Client: The target is Hepatitis A virus cellular receptor 1, from Prevotellaceae.

Target sequence: MKQISTLMAMMLVTLLSFTFTSCDEDSDIAYTLEGTWRGNMYVSSTYNGRTYDATYSEICFLRDPYTYSSGSGYWIDYYRNTGWGRNYVANHINWTVDNGTIAVYFVEEGTSVMIRDYRLNDNYFQGTIYHGTQMVDFSLTHVSSPNWNDFDYGWSYYGYSRAVTDSASVSERPVRFIRSK

Starting minibinder: GSYLDFTPAEAAERSARRIERLRELQEEHPEVFADVRRELAERGVTRDNPSADAIEAAFRALIARADLAQEYVLKRLASLGWDELEEVLASQ

Computed backbone of the complex, before any changes:
Amino acid sequence: MKQISTLMAMMLVTLLSFTFTSCDEDSDIAYTLEGTWRGNMYVSSTYNGRTYDATYSEICFLRDPYTYSSGSGYWIDYYRNTGWGRNYVANHINWTVDNGTIAVYFVEEGTSVMIRDYRLNDNYFQGTIYHGTQMVDFSLTHVSSPNWNDFDYGWSYYGYSRAVTDSASVSERPVRFIRSK
Amino acid sequence: GSYLDFTPAEAAERSARRIERLRELQEEHPEVFADVRRELAERGVTRDNPSADAIEAAFRALIARADLAQEYVLKRLASLGWDELEEVLASQ
């Protein structure tokens, strides 16, 4: 990097401003996302050859106080019945708002989705969720948070199920996906 | 277009709504709020000198030992500007 005193000073001020203030809209989106949302996210899981449809999800966006447009959180998919010993799948999430696109990473699953084309205020969140080439429209409402300590996230060993003791069935943890329309 | 869908009236009420939601959390987690008050006081944070470095250090220390429910509350509080944080912490 060549040292040009005025240019370096302007780049540093711009970087610090961006770091502490972020894009105003991205930061305001993150601020508005903060909290817990409920609705059908069209999630399914396949386990031991059977597919189970989640009835709804609860999604918490917990804004990082020091990055202003990203954070952590929780994403719980609820099922009426399952074959894996509990009626939900729980993931920690990490998320970022970047030029309006909300990228969500599922820590225990190791997968990502994008949320785009949305309308958001303090009471509702509706838009389109993308998983690769699959996409589906969703509509969520703002709700009170459950106690996040009440869930078992993933499978105790980085998303691997302990319900199966035979090594031949190690690959039989639930495989989560979004149902395409 | 903007992704945010607020009327001007709705936008004007957002701060009050945020404070009210945090007061609900105080009723559920009063010990977390007490710990924040104590930690800020121990680091010399005052109304006349709200050191951003001291406030961040306090929250990082509290978050480092928190369980998931406590962490949720702490990060919600840490995200406030000083004026909002002082208002929430002063309320009963």

Consultant: Every structure and every effect on binding discussed here is a computed prediction, with nothing measured.

Client: What happens with F6N, in the binder's opening loop, and A78F, in helix 4?

Consultant: This candidate comes out far behind in the prediction. In the parent sequence, Phe6 rests against the target's Thr32, Asn121 and Asp122, and Ala78 against its Pro65. With both changed, no reliable binding position emerges. Either the lost ring or the added bulk could be responsible.

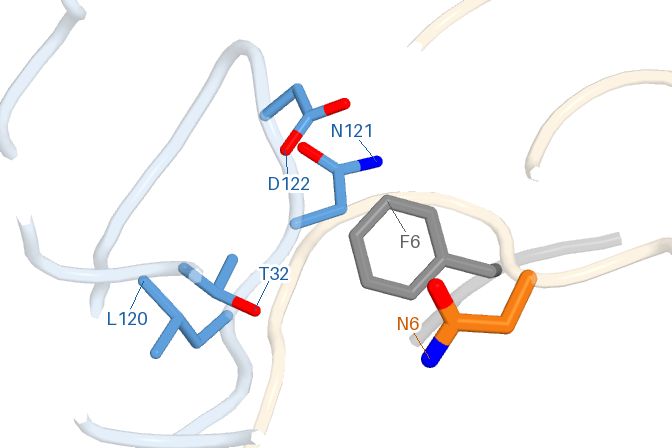
F6N overlaid on the parent's pose near target Thr32, Asn121 and Asp122, with the old side chain gray, the new one orange and target residues blue. Dashes in these pictures mark polar contacts in a single prediction; the description keeps to bonds found in a majority of the models.

Client: What about L4R, in the same loop?

Consultant: It is expected to reduce affinity greatly. Leu4 nestles among the target's Asp28, Ile29, Thr32 and Leu120, whereas the arginine version cannot be placed with confidence. This partly hydrophobic spot probably suits a long, charged side chain poorly, despite the nearby aspartate.

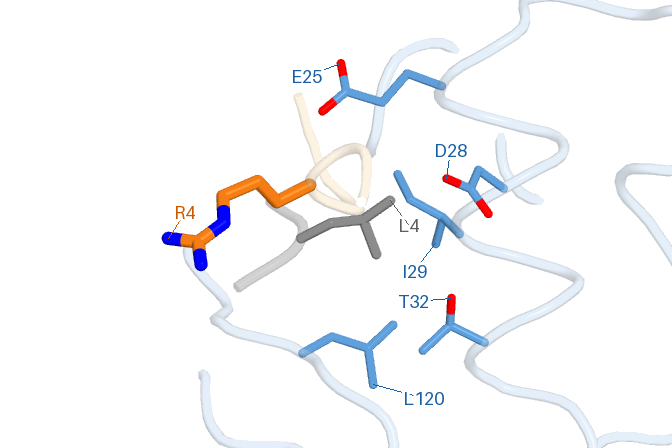
L4R overlaid on the parent's pose, with target Asp28, Ile29, Thr32 and Leu120.

Client: And S2Y in the loop, with R14E in helix 1?

Consultant: That is expected to be a much weaker binder, with no dependable pose. Ser2 only grazes target Glu25, but Arg14 lies against the target's Tyr31, hydrogen-bonds to Thr32 and forms a salt bridge with Asp122. Reversing the charge plausibly creates repulsion, although the tyrosine may contribute too.

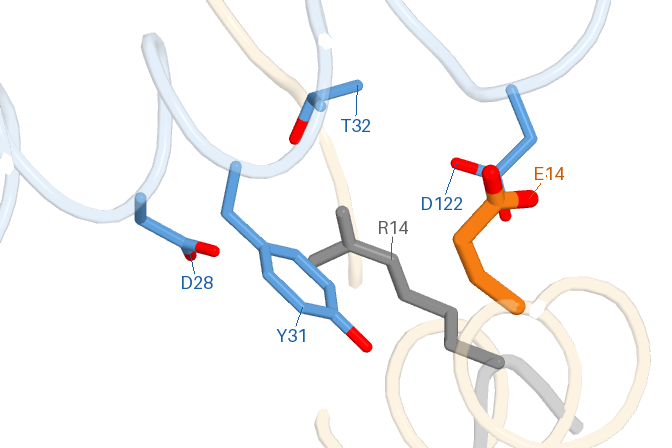
R14E overlaid on the parent's pose, with target Tyr31, Thr32 and Asp122.

Client: How does Y3H in the loop fare with S79N in helix 4?

Consultant: The pair comes out ahead in the prediction and becomes the parent sequence. His3 keeps the tyrosine's contacts with target Ile29, Tyr118 and Leu120, gives up Gly100, and adds a hydrogen bond to the Tyr118 backbone. Ser79 had just a backbone hydrogen bond to target Arg63; the longer Asn79 bonds to the target's Glu34 and Arg63 and touches Pro65. Elsewhere, binder Arg17 gains a salt bridge with target Asp122, and binder Arg21 gains hydrogen bonds to Asp122 and Asn123. The richer polar network may explain the gain, but neither change can be credited alone.

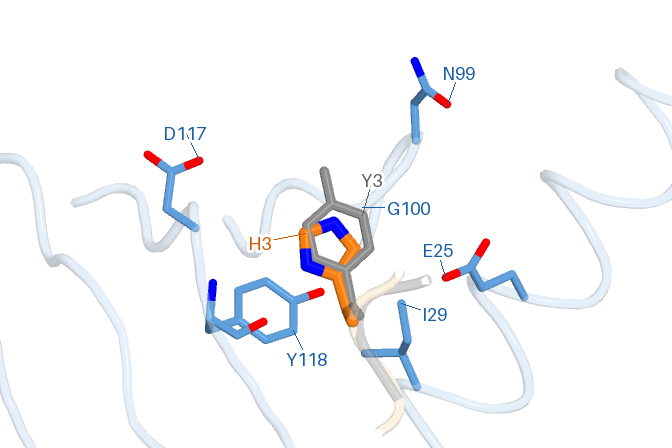
Y3H beside target Ile29, Gly100 and Tyr118.

Client: What do D5V in the loop and R21S in helix 1 do?

Consultant: They are expected to reduce affinity sharply. Asp5 makes a salt bridge with target Arg119 and a hydrogen bond to Tyr124, while Arg21 reaches the target's Asp122, Asn123 and His142. Valine lacks the charge and serine the reach, so either could explain why the complex becomes uncertain.

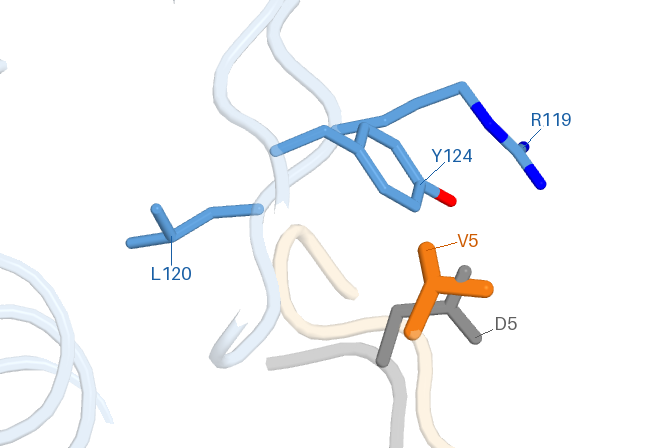
D5V beside target Arg119, Leu120 and Tyr124.

Client: Suppose F6W is paired with R60G in helix 3?

Consultant: The candidate falls far behind in the prediction and has no trustworthy pose. Tryptophan may be too large for the place Phe6 occupies by target Thr32 and Asn121. Glycine removes the side chain that leans on target Tyr66 and may loosen the helix. These effects cannot be separated here.

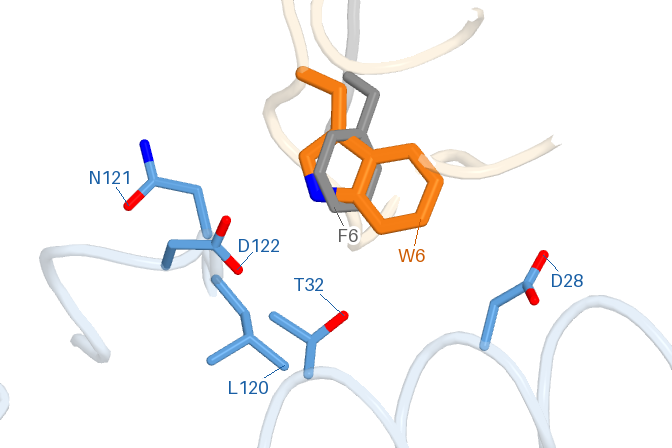
F6W beside target Thr32, Asn121 and Asp122.

Client: What about R21M alone?

Consultant: It is expected to be a far weaker binder, and its placement is unresolved. Methionine is long but cannot reproduce arginine's hydrogen bonds to target Asn123 and the Asp122 backbone. This suggests that polarity or positive charge matters here beyond length.

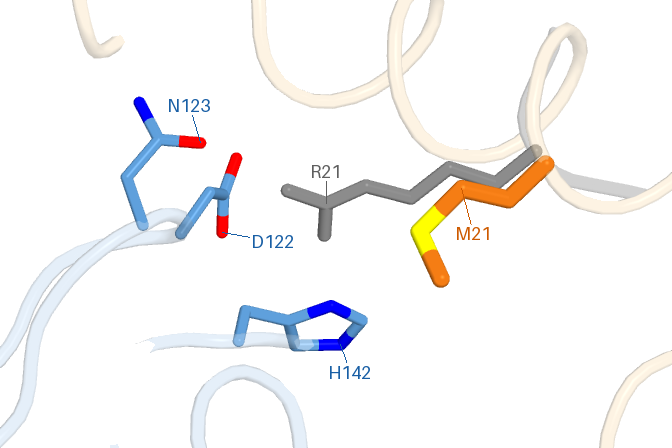
R21M overlaid on the parent's pose, with target Asp122, Asn123 and His142.

Client: And E71K with N79S, both in helix 4?

Consultant: Together they come out far behind in the prediction, without a convincing pose. Glu71 only brushes target Leu62 and Tyr74, and serine would give up much of the Asn79 network around target Arg63. The starting design did have a defined interface with Ser79, so the charge reversal may matter as well.

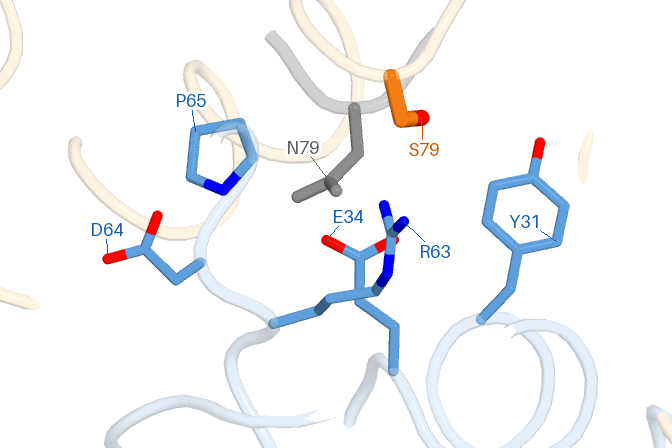
N79S overlaid on the parent's pose, with target Glu34, Arg63 and Pro65.

Client: How about R17H in helix 1 and A69N in helix 4?

Consultant: Predicted affinity is about the same, and the parent sequence stays. His17 loses the arginine's salt bridge to target Asp122. Where alanine made little contact, Asn69 hydrogen-bonds to target Asn147 and the Trp148 backbone. The loss and gain may cancel, or both may be minor.

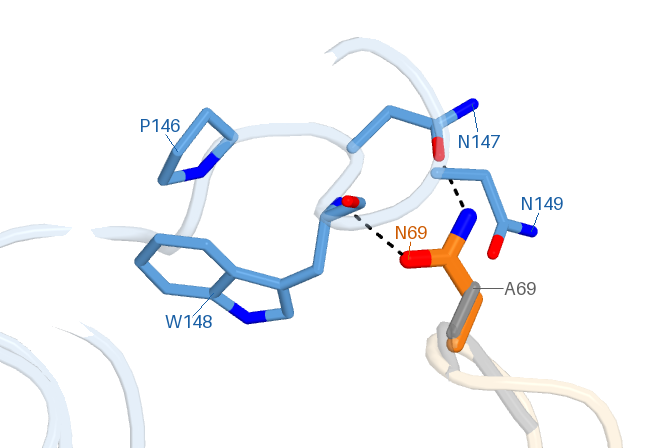
A69N beside target Asn147, Trp148 and Asn149.

Client: What follows from F59L in helix 3 and L68F in helix 4?

Consultant: A large drop in affinity is expected. Phe59 hardly meets target Tyr66, while Leu68 fits against the target's Trp148 and Tyr153. The new arrangement is too uncertain to read. A rigid ring might crowd those aromatics, or losing Phe59 might disturb the binder's own packing.

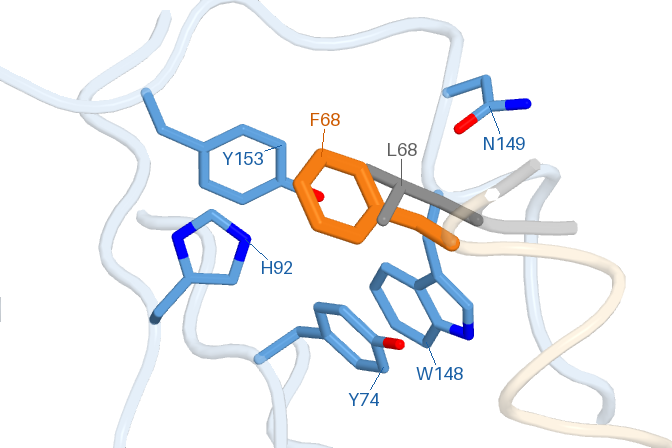
L68F beside target Tyr74, Trp148 and Tyr153.

Client: What if H3Y is combined with R14P?

Consultant: This is expected to be a much weaker binder, with no settled pose. Tyr3 was compatible with the starting interface, so suspicion falls on the proline, though it is not isolated. It can disrupt helix 1, and it removes an arginine that here bonds to target Thr32 and forms salt bridges with Asp28 and Asp122.

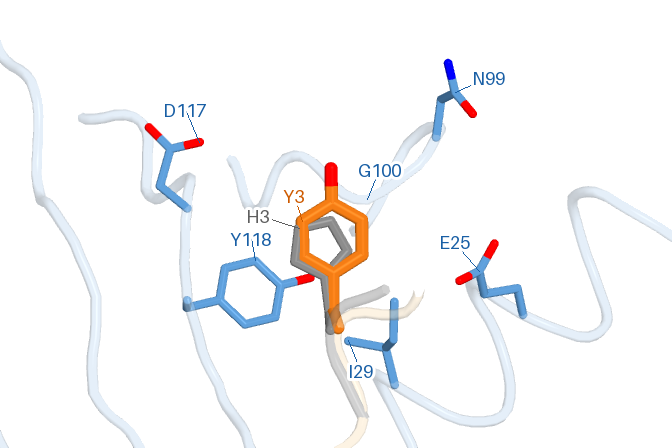
H3Y beside target Ile29, Gly100 and Tyr118.

Client: And D5W with A69S?

Consultant: That candidate comes out behind in the prediction. Trp5 keeps the backbone hydrogen bonds to target Leu120 and Asn121 but loses the aspartate's hold on Arg119 and Tyr124. Binder Arg21 also lets go of target Asn123 and His142. Ser69 adds hydrogen bonds to target Asn147 and Asn149, apparently too little to compensate.

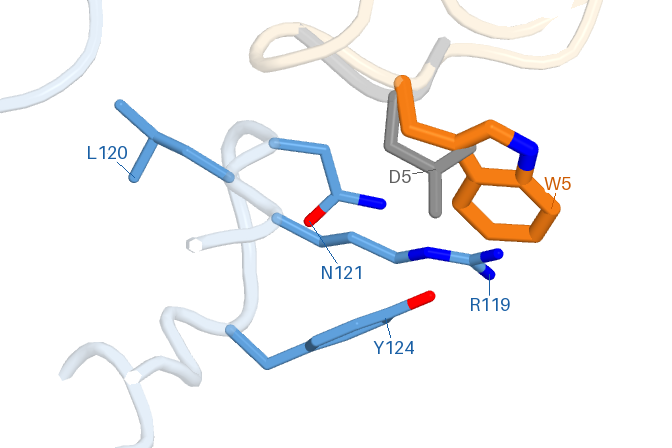
D5W beside target Arg119, Leu120, Asn121 and Tyr124.

Client: What does R60N do by itself?

Consultant: It is expected to reduce affinity. Arg60 lies against target Tyr66, whereas asparagine makes no consistent contact, probably because it is too short. Binder Asn79 also loses touch with target Pro65.

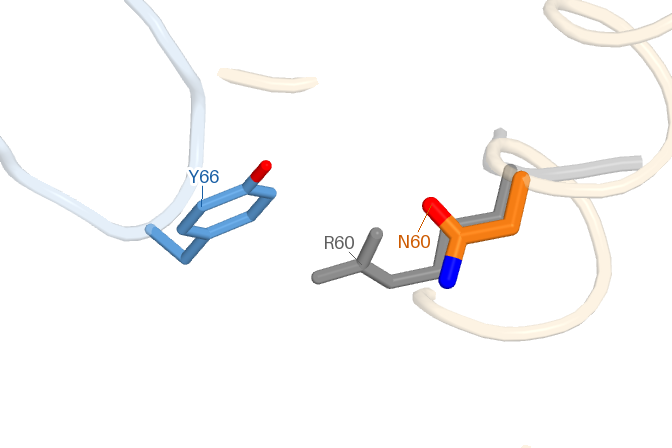
R60N beside target Tyr66.

Client: How does R18N in helix 1 fare alongside N79S?

Consultant: It lands far behind in the prediction, and its position on the target is unclear. Arg18 rests on target Tyr31 and bonds to its backbone, while Asn79 engages the target's Glu34, Arg63 and Pro65. Shortening both may weaken two attachment points, but their shares are unknown.

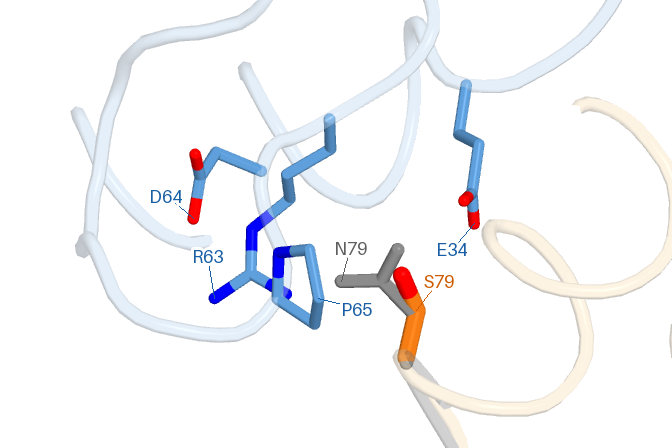
N79S overlaid on the parent's pose, near target Glu34, Arg63, Asp64 and Pro65.

Client: What about L68P and A69Q, at the start of helix 4?

Consultant: They are expected to enhance affinity, and both enter the parent sequence. Pro68 keeps the leucine's contact with target Trp148 and trades Tyr153 for Tyr74. Gln69 reaches further than alanine, lying against target Asn147 and hydrogen-bonding with Trp148 and Asn149. Binder Glu71 gains a hydrogen bond to target Tyr74. Proline often suits a helix's first turn and sits well against aromatic rings, but either change could drive the gain. Meanwhile, binder Asn79 stops packing against target Glu34, and binder Arg21 loses its bonds to target Asp122 and Asn123, so those bonds may not fully explain the R21M result.

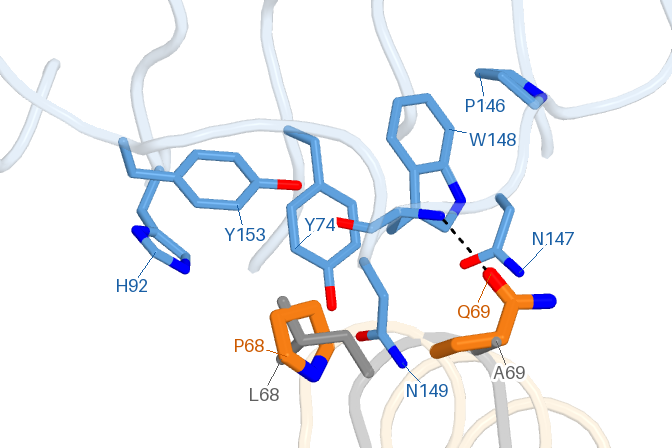
L68P and A69Q beside target Tyr74, Asn147, Trp148 and Asn149.

Client: And A78L, further along that helix?

Consultant: It is expected to be a weaker binder. Leucine touches target Pro65 just as alanine does, while binder Glu71 loses its bond to target Tyr74. The extra bulk may nudge the helix, though the local contact does not explain the result.

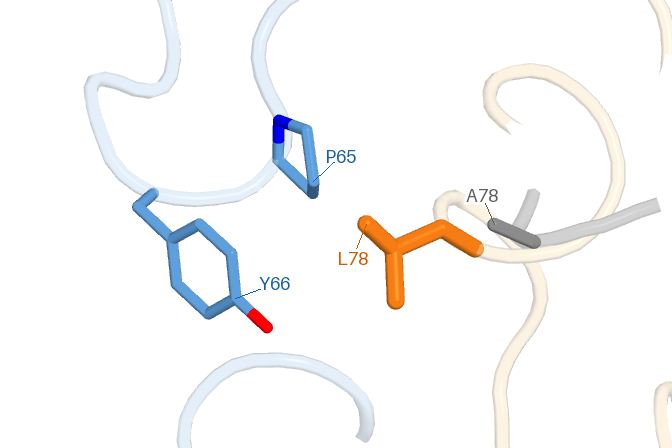
A78L beside target Pro65 and Tyr66.

Client: What happens with D67N, in the loop before helix 4, and E71H?

Consultant: The pair comes out far behind in the prediction. Asn67 preserves the aspartate's contacts with target Asn149, but His71 only skims target Tyr74, where glutamate made a hydrogen bond. Binder Arg14 also slips off target Tyr31. These losses seem modest for so large a drop, so removing two negative charges may matter too.

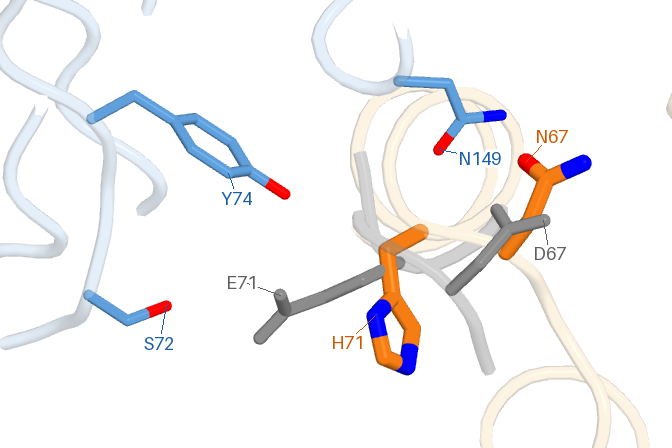
D67N and E71H beside target Ser72, Tyr74 and Asn149.

Client: What does D5E do?

Consultant: It is expected to enhance affinity and is carried forward. Glu5 retains the salt bridge with target Arg119 and the hydrogen bonds to Leu120, Asn121 and Tyr124, and adds packing against Arg119. Its extra methylene probably lets the same charge sit more comfortably.

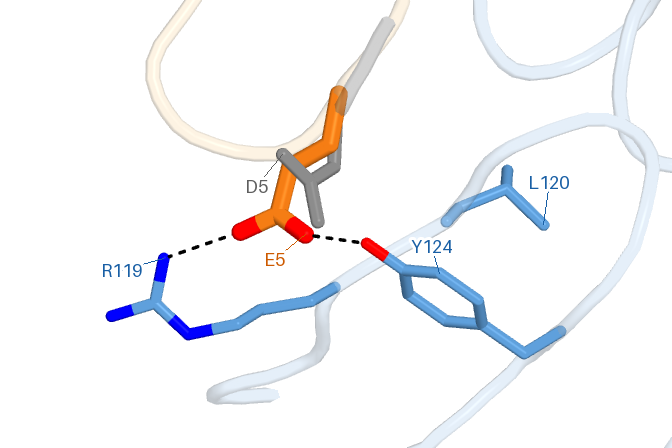
D5E beside target Arg119, Leu120 and Tyr124.

Client: Which design is best overall?

Consultant: The one carrying Y3H, D5E, L68P, A69Q and S79N. It is expected to be a much stronger binder than the start, and its interface is predicted with confidence.

Final sequence: GSHLEFTPAEAAERSARRIERLRELQEEHPEVFADVRRELAERGVTRDNPSADAIEAAFRALIARADPQQEYVLKRLANLGWDELEEVLASQ

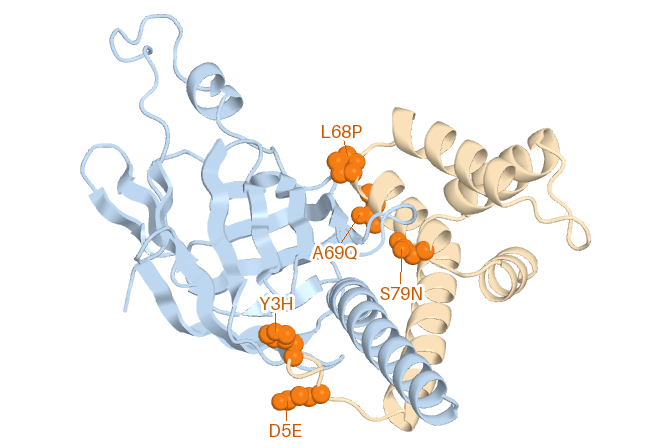
The whole final complex, with the target pale blue, the binder pale orange and side chains that differ from the start as orange spheres.

Client: So what does this target want from a binder?

Consultant: In the opening loop, the predictions favor backbone pairing with target Leu120, hydrophobic Leu4 and Phe6 around target Thr32, and an acid at position 5, preferably glutamate, facing target Arg119. His3 adds a hydrogen bond. Along helix 1, they favor keeping arginines at 14, 18 and 21, near the target's Tyr31 and acidic Asp122. In helix 3, they favor the long Arg60 against target Tyr66.

In helix 4, the favored design sets Pro68, Gln69 and Glu71 against the target's Tyr74 and its Asn147 to Asn149 stretch, with a small Ala78 and a hydrogen-bonding Asn79 by target Pro65 and Arg63. Binder Tyr72 covers target Leu62 and Trp148, and binder Arg76 pairs with target Glu34, though neither is varied.

The single changes argue against arginine at 4, methionine at 21, a shorter side chain at 60 and more bulk at 78. Charge reversal at 14 or 71, proline at 14 and replacing Phe6 also look unfavorable, but those warnings, like the gains at 3, 68, 69 and 79, rest on paired changes.